The target was a GntR family transcriptional regulator from Carnobacterium, the regulator of bglA.

Target sequence: MRKYRLVADQLLEEITHGKYKNELRLPTEEDLIVAYSVSKSTLRNAIDVLVDKSILYRVQGSGIYIRKPIYPDTITINSIKGFKEEFKNKKIHSKVIKLEQVEADAEISFKLQCEIGTPVYFVNRIRYVENEPFSIEYSYFNKNIIPYLGKEIAEKSIYNYIENDLNLSIGFADKYISVEKLSKIDSDHLQLNESDPSMVTEETVFLSNGKVFNHSKVIHNYKYAKFFALAKNR

Starting minibinder sequence: SEEARELVRKFRRLAEYVESRSRRFDGEDARQLRSFAEYFEVLAERYEADAGDDGAADQIRRSLKRAFKLLVAVYRRIEARLRR

The predicted pose of the binder on its target:
């Protein structure tokens, strides 16, 4: 791991624990260089990582500031995070409704960009935050890439398993967001009413080498889900 | 390193063991165990390519420990179901 990434992780951890909460302004770059015992370029690269992630912003002639979105507890649209990482300060759990191995039909083949007949895992899960039903997930995973996916994995973080146990590099995702009316089945699982509104995310997830390993549709409980995206001017 | 290569062979040995044991089960249980055997073999193949690298043994050992914990969890669920 490159040195500036280690510094970025350390700085992020200090920010997360509220070290600078009063003014939301970081010490000067010179002070941080001394504190971390690193070169000027290493520190600037570390800050750039956090600026690129929209955690920090620079004000010319003034300093480096911590961004404070006005709404807590949001789902970050423009990042690839597992459910546990998205809600790491919350009590979470998952209930697996169905986990099975199937062969890709035409629709699954299109979504996973694989051949018809490819073995895939289908996962249907209810995700809970603070014991409230938060979302329902319908996911497909290419078994030629993910050779084993069992209930014990699906009850936890599948992305953590993919990255740390299978040692695969998740690269990027295409995310589509829509609003739909809840079906009776989904409304029953979410403890809502049929035809209640739902923000629906549909995503295709790629390994760093460009291969599609996952396609997911997530139906959110409208009472709790709030989405956040940072839009940058070029 | 030689330790990393021994760990890779252990992955393959476990894959063979789980595959053999899967024949004692039916339906989804057998299918799940066969898929787990494939998981061990895929990891063995991936780590064999990297077995000569510095620090490879530590990474492989951690992966083996996690994979074995998963296997134990799978067996415990099957056993609990069959006792009911």

All the structures and binding effects described here were computed, and none was measured.

The first design changed the binder's glutamine 59 to glutamate and arginine 77 to glutamine, both in helix 3. Predicted binding was essentially unchanged. Arg77 had rested against the target's Lys151 and Glu152 and formed a salt bridge with Glu155. Gln77 instead hydrogen-bonded to Glu152, perhaps a fair exchange, while position 59 only grazed the target either way. The starting sequence remained the incumbent, the best so far and the base for further substitutions.

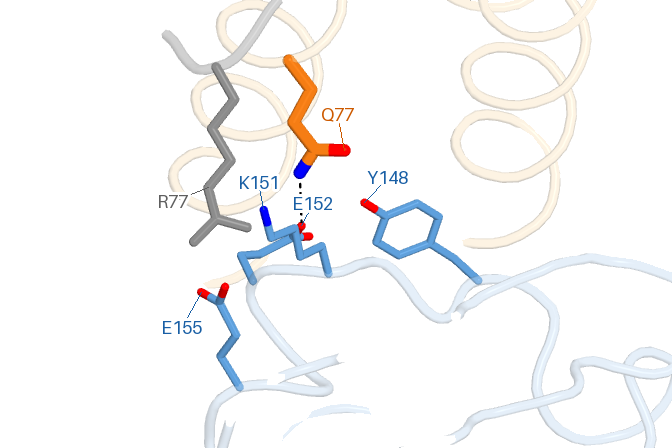
Arginine 77 to glutamine, with the old side chain in gray, the new one in orange, and target residues Tyr148, Lys151, Glu152 and Glu155 in blue. Each close-up shows one of several predicted models, with close polar atoms joined by dashes; the text goes by what most predictions agree on, which may be fewer bonds.

Next came glutamine 59 to histidine with arginine 66 to isoleucine, also in helix 3. The calculation disfavored the pair. Arg66 had hydrogen-bonded to the backbone of the target's Asn164 and formed a salt bridge with Asp165. An isoleucine side chain can do neither, a plausible cost, though this design could not be placed reliably on the target and the histidine may have contributed.

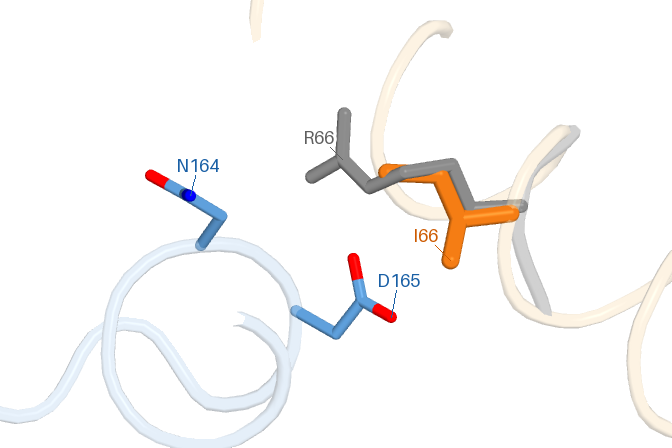
Arginine 66 to isoleucine, overlaid on the incumbent's pose beside target Asn164 and Asp165.

At the binder's C-terminal end, changing arginine 81 to glutamate and arginine 84 to glutamine left predicted binding about the same. Neither position held a lasting contact before or after, which probably explained the tolerance. Elsewhere, binder Tyr47 gained a hydrogen bond to target Asn167, and binder Arg66 stopped packing against target Asp165. The incumbent stayed.

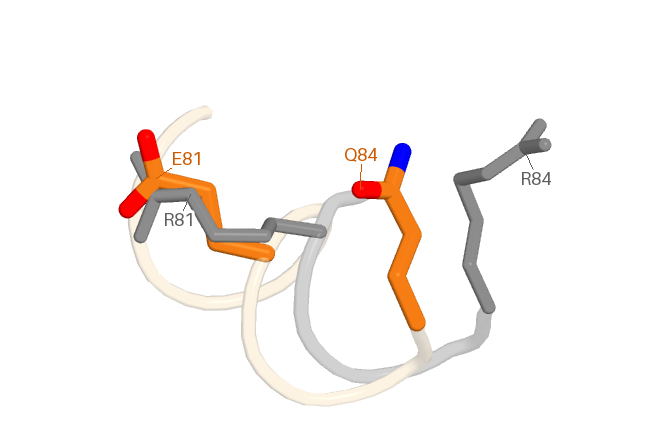
Arginine 81 to glutamate and arginine 84 to glutamine, with no target residue near enough to draw.

Leucine 43 to tryptophan, in helix 2, together with arginine 77 to tyrosine, was computed to be unfavorable. Leu43 had lain against the target's Leu166, and the much larger tryptophan may not have fitted there. Tyrosine also removed the charge that had paired with target Glu155. With no dependable model of the complex, both explanations remained conjecture.

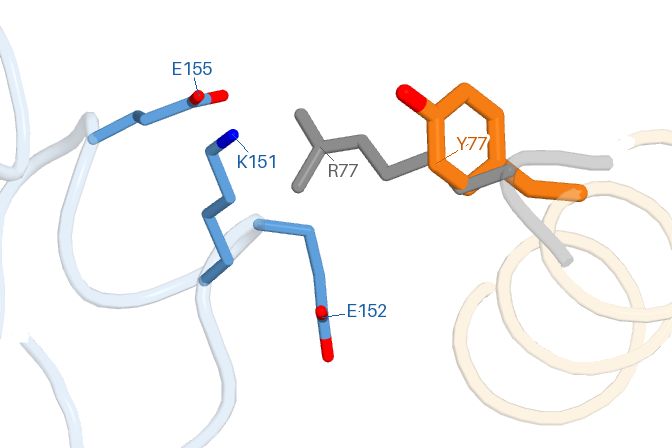
Arginine 77 to tyrosine, superimposed on the incumbent's pose near target Lys151, Glu152 and Glu155.

Glutamine 59 to methionine was then tried alone, and predicted binding was effectively unchanged. The glutamine had only brushed the target's Asn167, and the methionine found no steady partner, so little seemed to be at stake. Binder Arg77 also came close to the similarly charged target Lys151. The substitution was not kept.

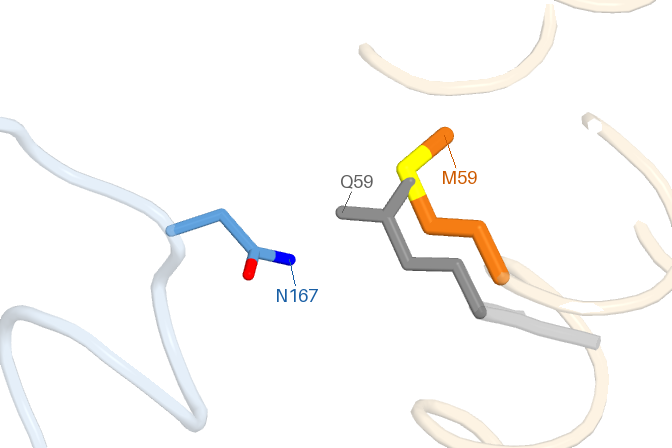
Glutamine 59 to methionine, shown with target Asn167.

In helix 2, glutamate 38 to phenylalanine was combined with tyrosine 39 to arginine. Predicted binding was reduced. Glu38 had formed a salt bridge with the target's Lys143, while Tyr39 had covered a largely hydrophobic target patch made of Pro147, Tyr148, Tyr161 and Leu166. Burying a charge there would probably be costly, but no convincing bound arrangement emerged, and the two effects could not be separated.

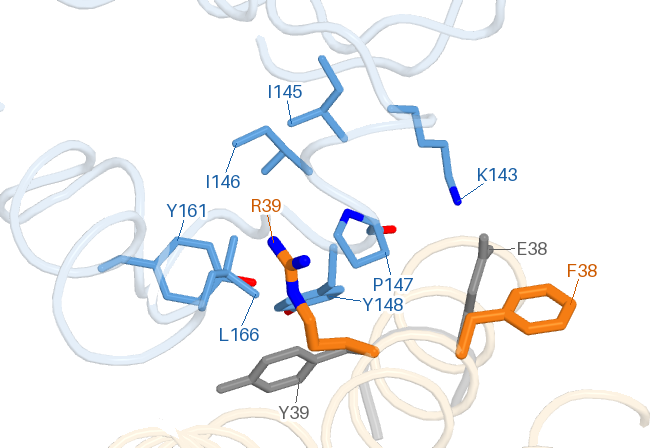
Glutamate 38 to phenylalanine and tyrosine 39 to arginine, laid onto the incumbent's pose near target Lys143, Pro147, Tyr148, Tyr161 and Leu166.

The next design carried only leucine 43 to methionine. Predicted binding was greatly improved, and this became the incumbent. Both side chains packed against the target's Leu166, so the contacts alone did not explain the gain. Methionine is hydrophobic like leucine but unbranched and more flexible, and it may have settled more comfortably onto the same surface.

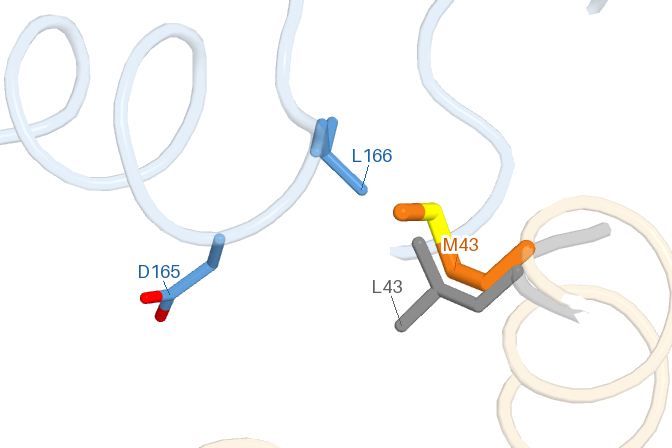
Leucine 43 to methionine beside target Asp165 and Leu166.

With Met43 in place, serine 35 to arginine and leucine 70 to glutamine were strongly disfavored by the calculation. Ser35, in helix 2, had sat just within reach of several target residues, including Lys143, where a long, positive side chain might be crowded or repelled. Leu70, in helix 3, had leaned on the target's Ile153 and Tyr161, a hydrophobic contact less suited to glutamine. Either change could have been responsible, and the design's position on the target was uncertain.

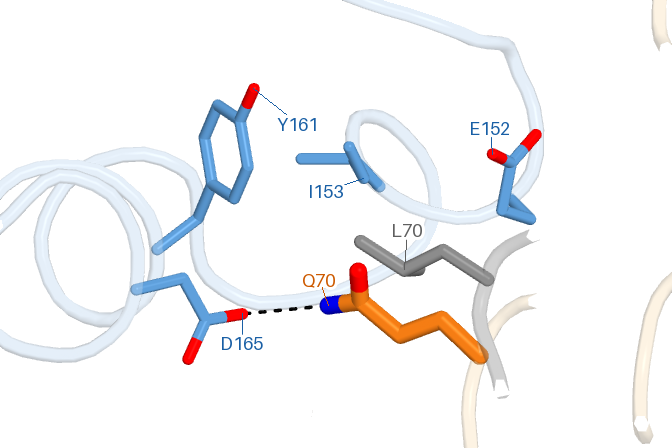
Leucine 70 to glutamine, with target Glu152, Ile153, Tyr161 and Asp165.

Tyrosine 39 to methionine, on its own, was computed to be unfavorable. Met39 touched the same target residues as the tyrosine had in this incumbent, Pro147, Tyr148 and Leu166, and binder Ser35 even gained packing against target Tyr148. The contacts offered no clear reason for the decline, and the incumbent kept its tyrosine.

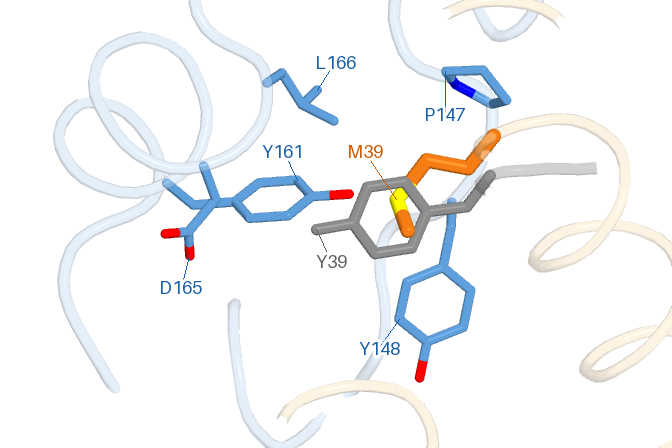
Tyrosine 39 to methionine among target Pro147, Tyr148, Tyr161 and Leu166.

Another design paired tyrosine 39 to isoleucine with glutamine 59 to threonine. Predicted binding was sharply reduced. Tyr39 had been engaged with the hydrophobic patch, whereas Gln59 had hardly reached target Asn167, and the new contacts could not be modelled with confidence. Isoleucine and threonine both branch next to the backbone, which tends to suit helices poorly, and isoleucine may also have fitted the patch badly.

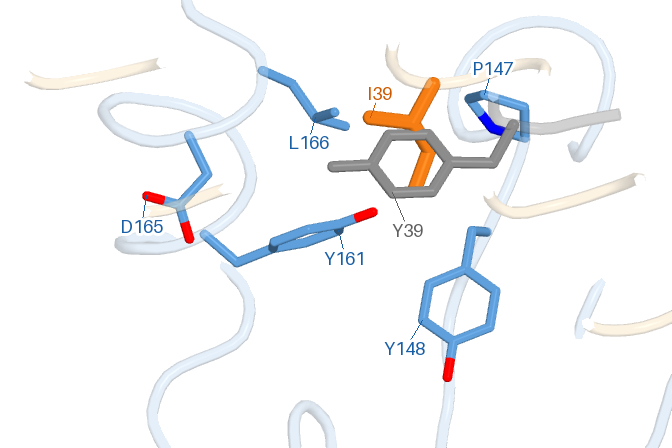
Tyrosine 39 to isoleucine, with target Pro147, Tyr148, Tyr161 and Leu166.

Arginine 31 to glutamine and phenylalanine 40 to leucine, both in helix 2, were favored by the calculation and carried forward. Arg31 had lacked a stable partner, but Gln31 hydrogen-bonded to the target's Gln101. Position 40 made no steady target contact in either form, so any effect there was presumably indirect. Binder Ala73 also gained packing against target Glu152, while binder Arg46 lost its hydrogen bond to the backbone of target Ile145. The new glutamine contact may have helped, but it was never tested alone.

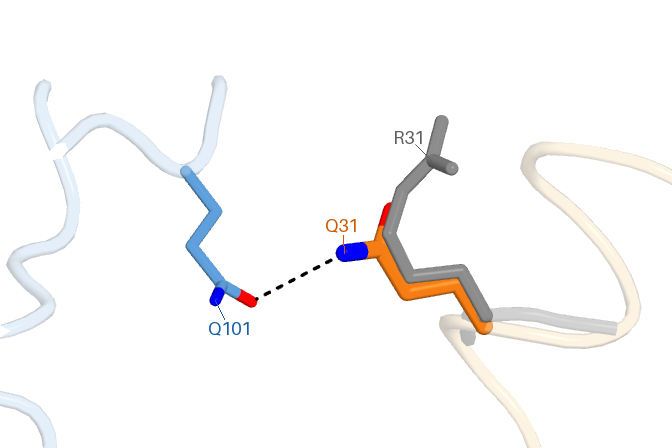
Arginine 31 to glutamine beside target Gln101.

Then came phenylalanine 36 to tyrosine and tyrosine 39 to phenylalanine, in effect moving a hydroxyl group along helix 2. This was computed to be unfavorable. Both rings kept their target partners, Tyr148 for position 36 and Pro147, Tyr148 and Leu166 for position 39. Further away, binder Tyr47 gained a hydrogen bond to target Asn167 as binder Gln59 lost one, and binder Arg66 lost its packing on target Asp165. These shifts pointed to no single cause.

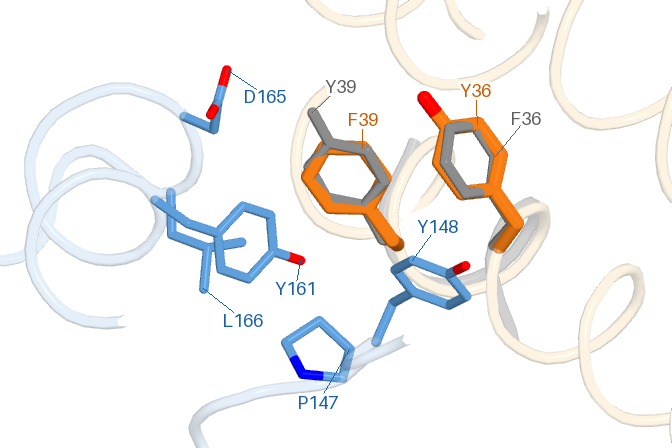
Phenylalanine 36 to tyrosine and tyrosine 39 to phenylalanine, near target Pro147, Tyr148, Tyr161 and Leu166.

Two earlier substitutions then returned together, tyrosine 39 to methionine and glutamine 59 to methionine. Predicted binding was improved, and both entered the incumbent. Met39 retained the tyrosine's partners and also reached the target's Tyr161. Met59 gave up the hydrogen bond to target Asn167, which bonded to binder Tyr47 instead, and binder Ala73 lost its packing on target Glu152.

Separately, Met39 had been unfavorable and Met59 neutral, but those designs also lacked Gln31 and Leu40. The methionines may have helped each other or benefited from the newer background. Either way, the value of a substitution appeared to depend on its surroundings.

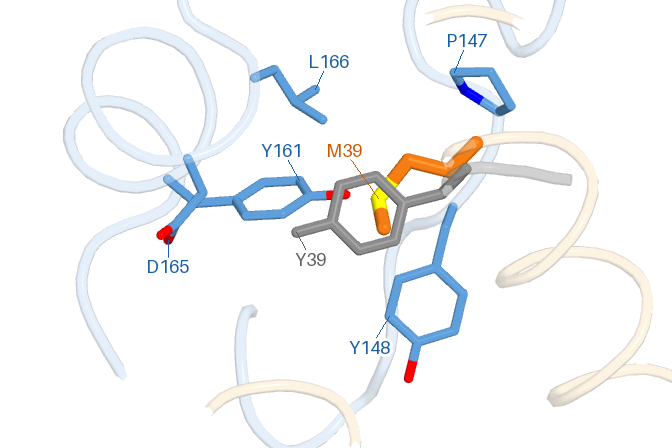
Tyrosine 39 to methionine, shown with target Pro147, Tyr148, Tyr161 and Leu166.

The following design changed glutamine 32 to glutamate and glutamate 38 to histidine in helix 2, and glycine 55 to glutamate in helix 3. The calculation favored it, and all three were kept. Glu32 preserved the hydrogen bond and packing with the target's Tyr148, although it lay near the negative Glu152. His38 gave up the salt bridge to target Lys143, which now hydrogen-bonded to binder Ser35. Binder Arg77 switched its salt bridge from target Glu155 to Glu152 and gained packing on Lys151, while binder Leu70 stopped packing against target Tyr161.

Position 55 had no steady contact before or after, though replacing glycine may have stabilized the helix. With such mixed changes, no one substitution could take the credit.

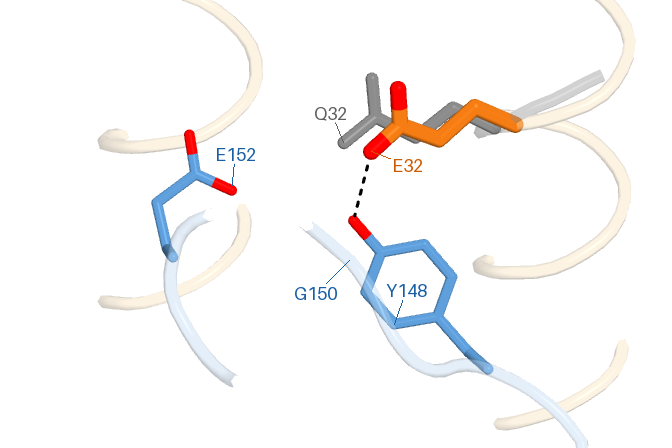
Glutamine 32 to glutamate beside target Tyr148, Gly150 and Glu152.

Methionine 39 to valine, methionine 43 to tyrosine and serine 63 to lysine were together computed to be highly unfavorable. Both methionines had rested on the target's Leu166, and Ser63, in helix 3, had hydrogen-bonded to the backbone of target Asp165. Valine may have been too short, tyrosine too bulky, or lysine too long to replace the serine, but there was no trustworthy structure to decide among these.

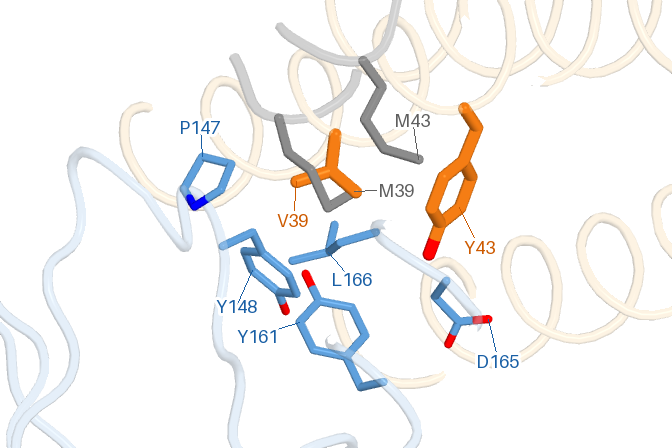
Methionine 39 to valine and methionine 43 to tyrosine, with target Pro147, Tyr148, Tyr161, Asp165 and Leu166.

With phenylalanine 36 to isoleucine and methionine 39 to leucine, predicted binding was reduced. Ile36 still met the target's Tyr148, now joined by binder Ser35. Leu39, however, kept only target Pro147 and Tyr148, losing Tyr161 and Leu166, and binder Met43 also came away from Leu166. The thinner coverage of the patch suggested that shape and reach mattered as well as hydrophobicity.

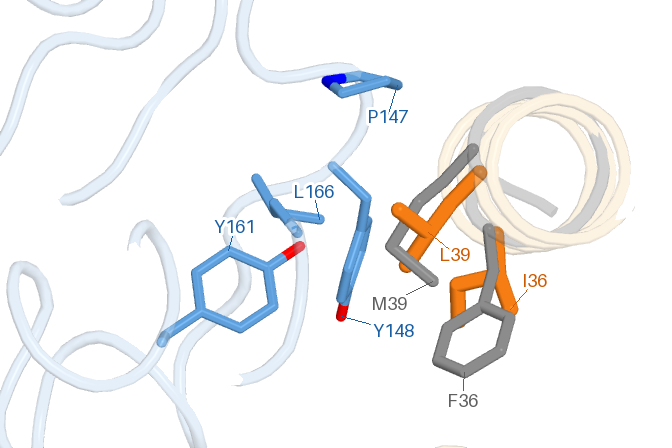
Phenylalanine 36 to isoleucine and methionine 39 to leucine, near target Pro147, Tyr148, Tyr161 and Leu166.

Valine 74 to phenylalanine, in helix 3, was disfavored by the calculation. The valine had skimmed the target's Tyr148 and Glu152, and the larger ring only skimmed Glu152, although binder Ala73 regained its packing there. The added bulk made no firm contact of its own, but the contacts did not reveal why it was a liability.

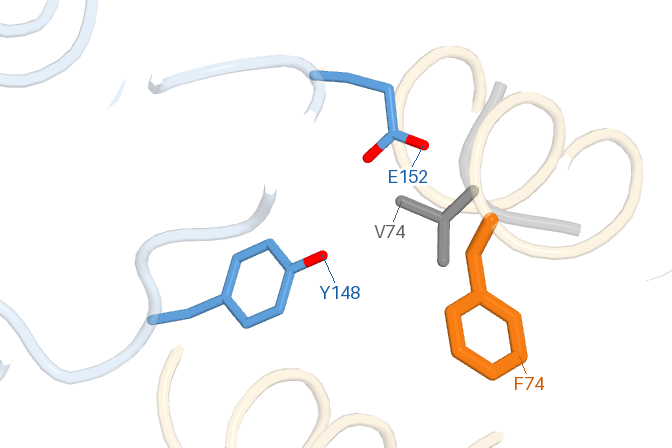
Valine 74 to phenylalanine beside target Tyr148 and Glu152.

The best design overall therefore carried Gln31, Glu32, His38, Met39, Leu40, Met43, Glu55 and Met59. Its predicted binding was greatly improved over the start, and its interface was modelled with confidence.

Final sequence: SEEARELVRKFRRLAEYVESRSRRFDGEDAQELRSFAHMLEVMAERYEADAGDDEAADMIRRSLKRAFKLLVAVYRRIEARLRR

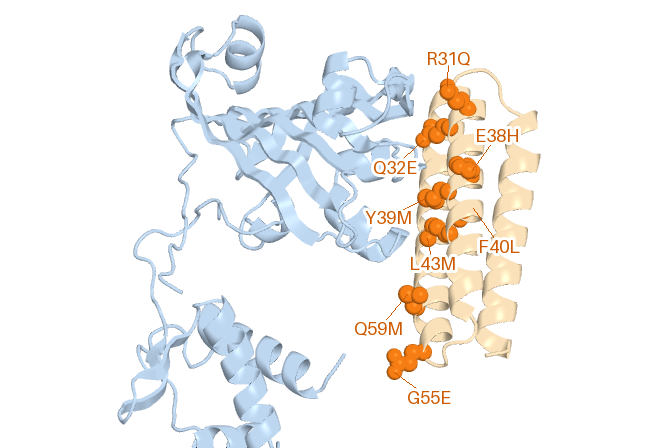
The whole final complex, with the target in pale blue, the binder in pale orange, and the side chains that differ from the start as orange spheres.

So what did this target want from a binder? The predictions favored well-fitted hydrophobic coverage of its Pro147, Tyr148, Tyr161 and Leu166, supplied from binder helix 2 by Phe36, Met39, Val42 and Met43, with Leu70 reaching target Tyr148 and Ile153 from helix 3. Flexible methionine at position 43 was the only gain traced to a single substitution. At position 39, tyrosine was preferred in one setting and methionine in another.

Around that core, the favored design placed polar side chains. Binder Glu32, Ser35 and Tyr47 hydrogen-bonded to target Tyr148, Lys143 and Asn167, respectively, and binder Arg46 and Ser63 bonded to the target's backbone. The binder's positive Arg66 and Arg77 paired with the target's negative Asp165 and Glu152, although glutamine had been tolerated at 77.

The predictions argued against phenylalanine at binder position 74. More tentatively, because these came in combinations, they argued against charged or branched aliphatic residues at 39, large aromatics at 43, long positive side chains in place of serine at 35 and 63, a polar residue at 70, and giving up the arginine at 66.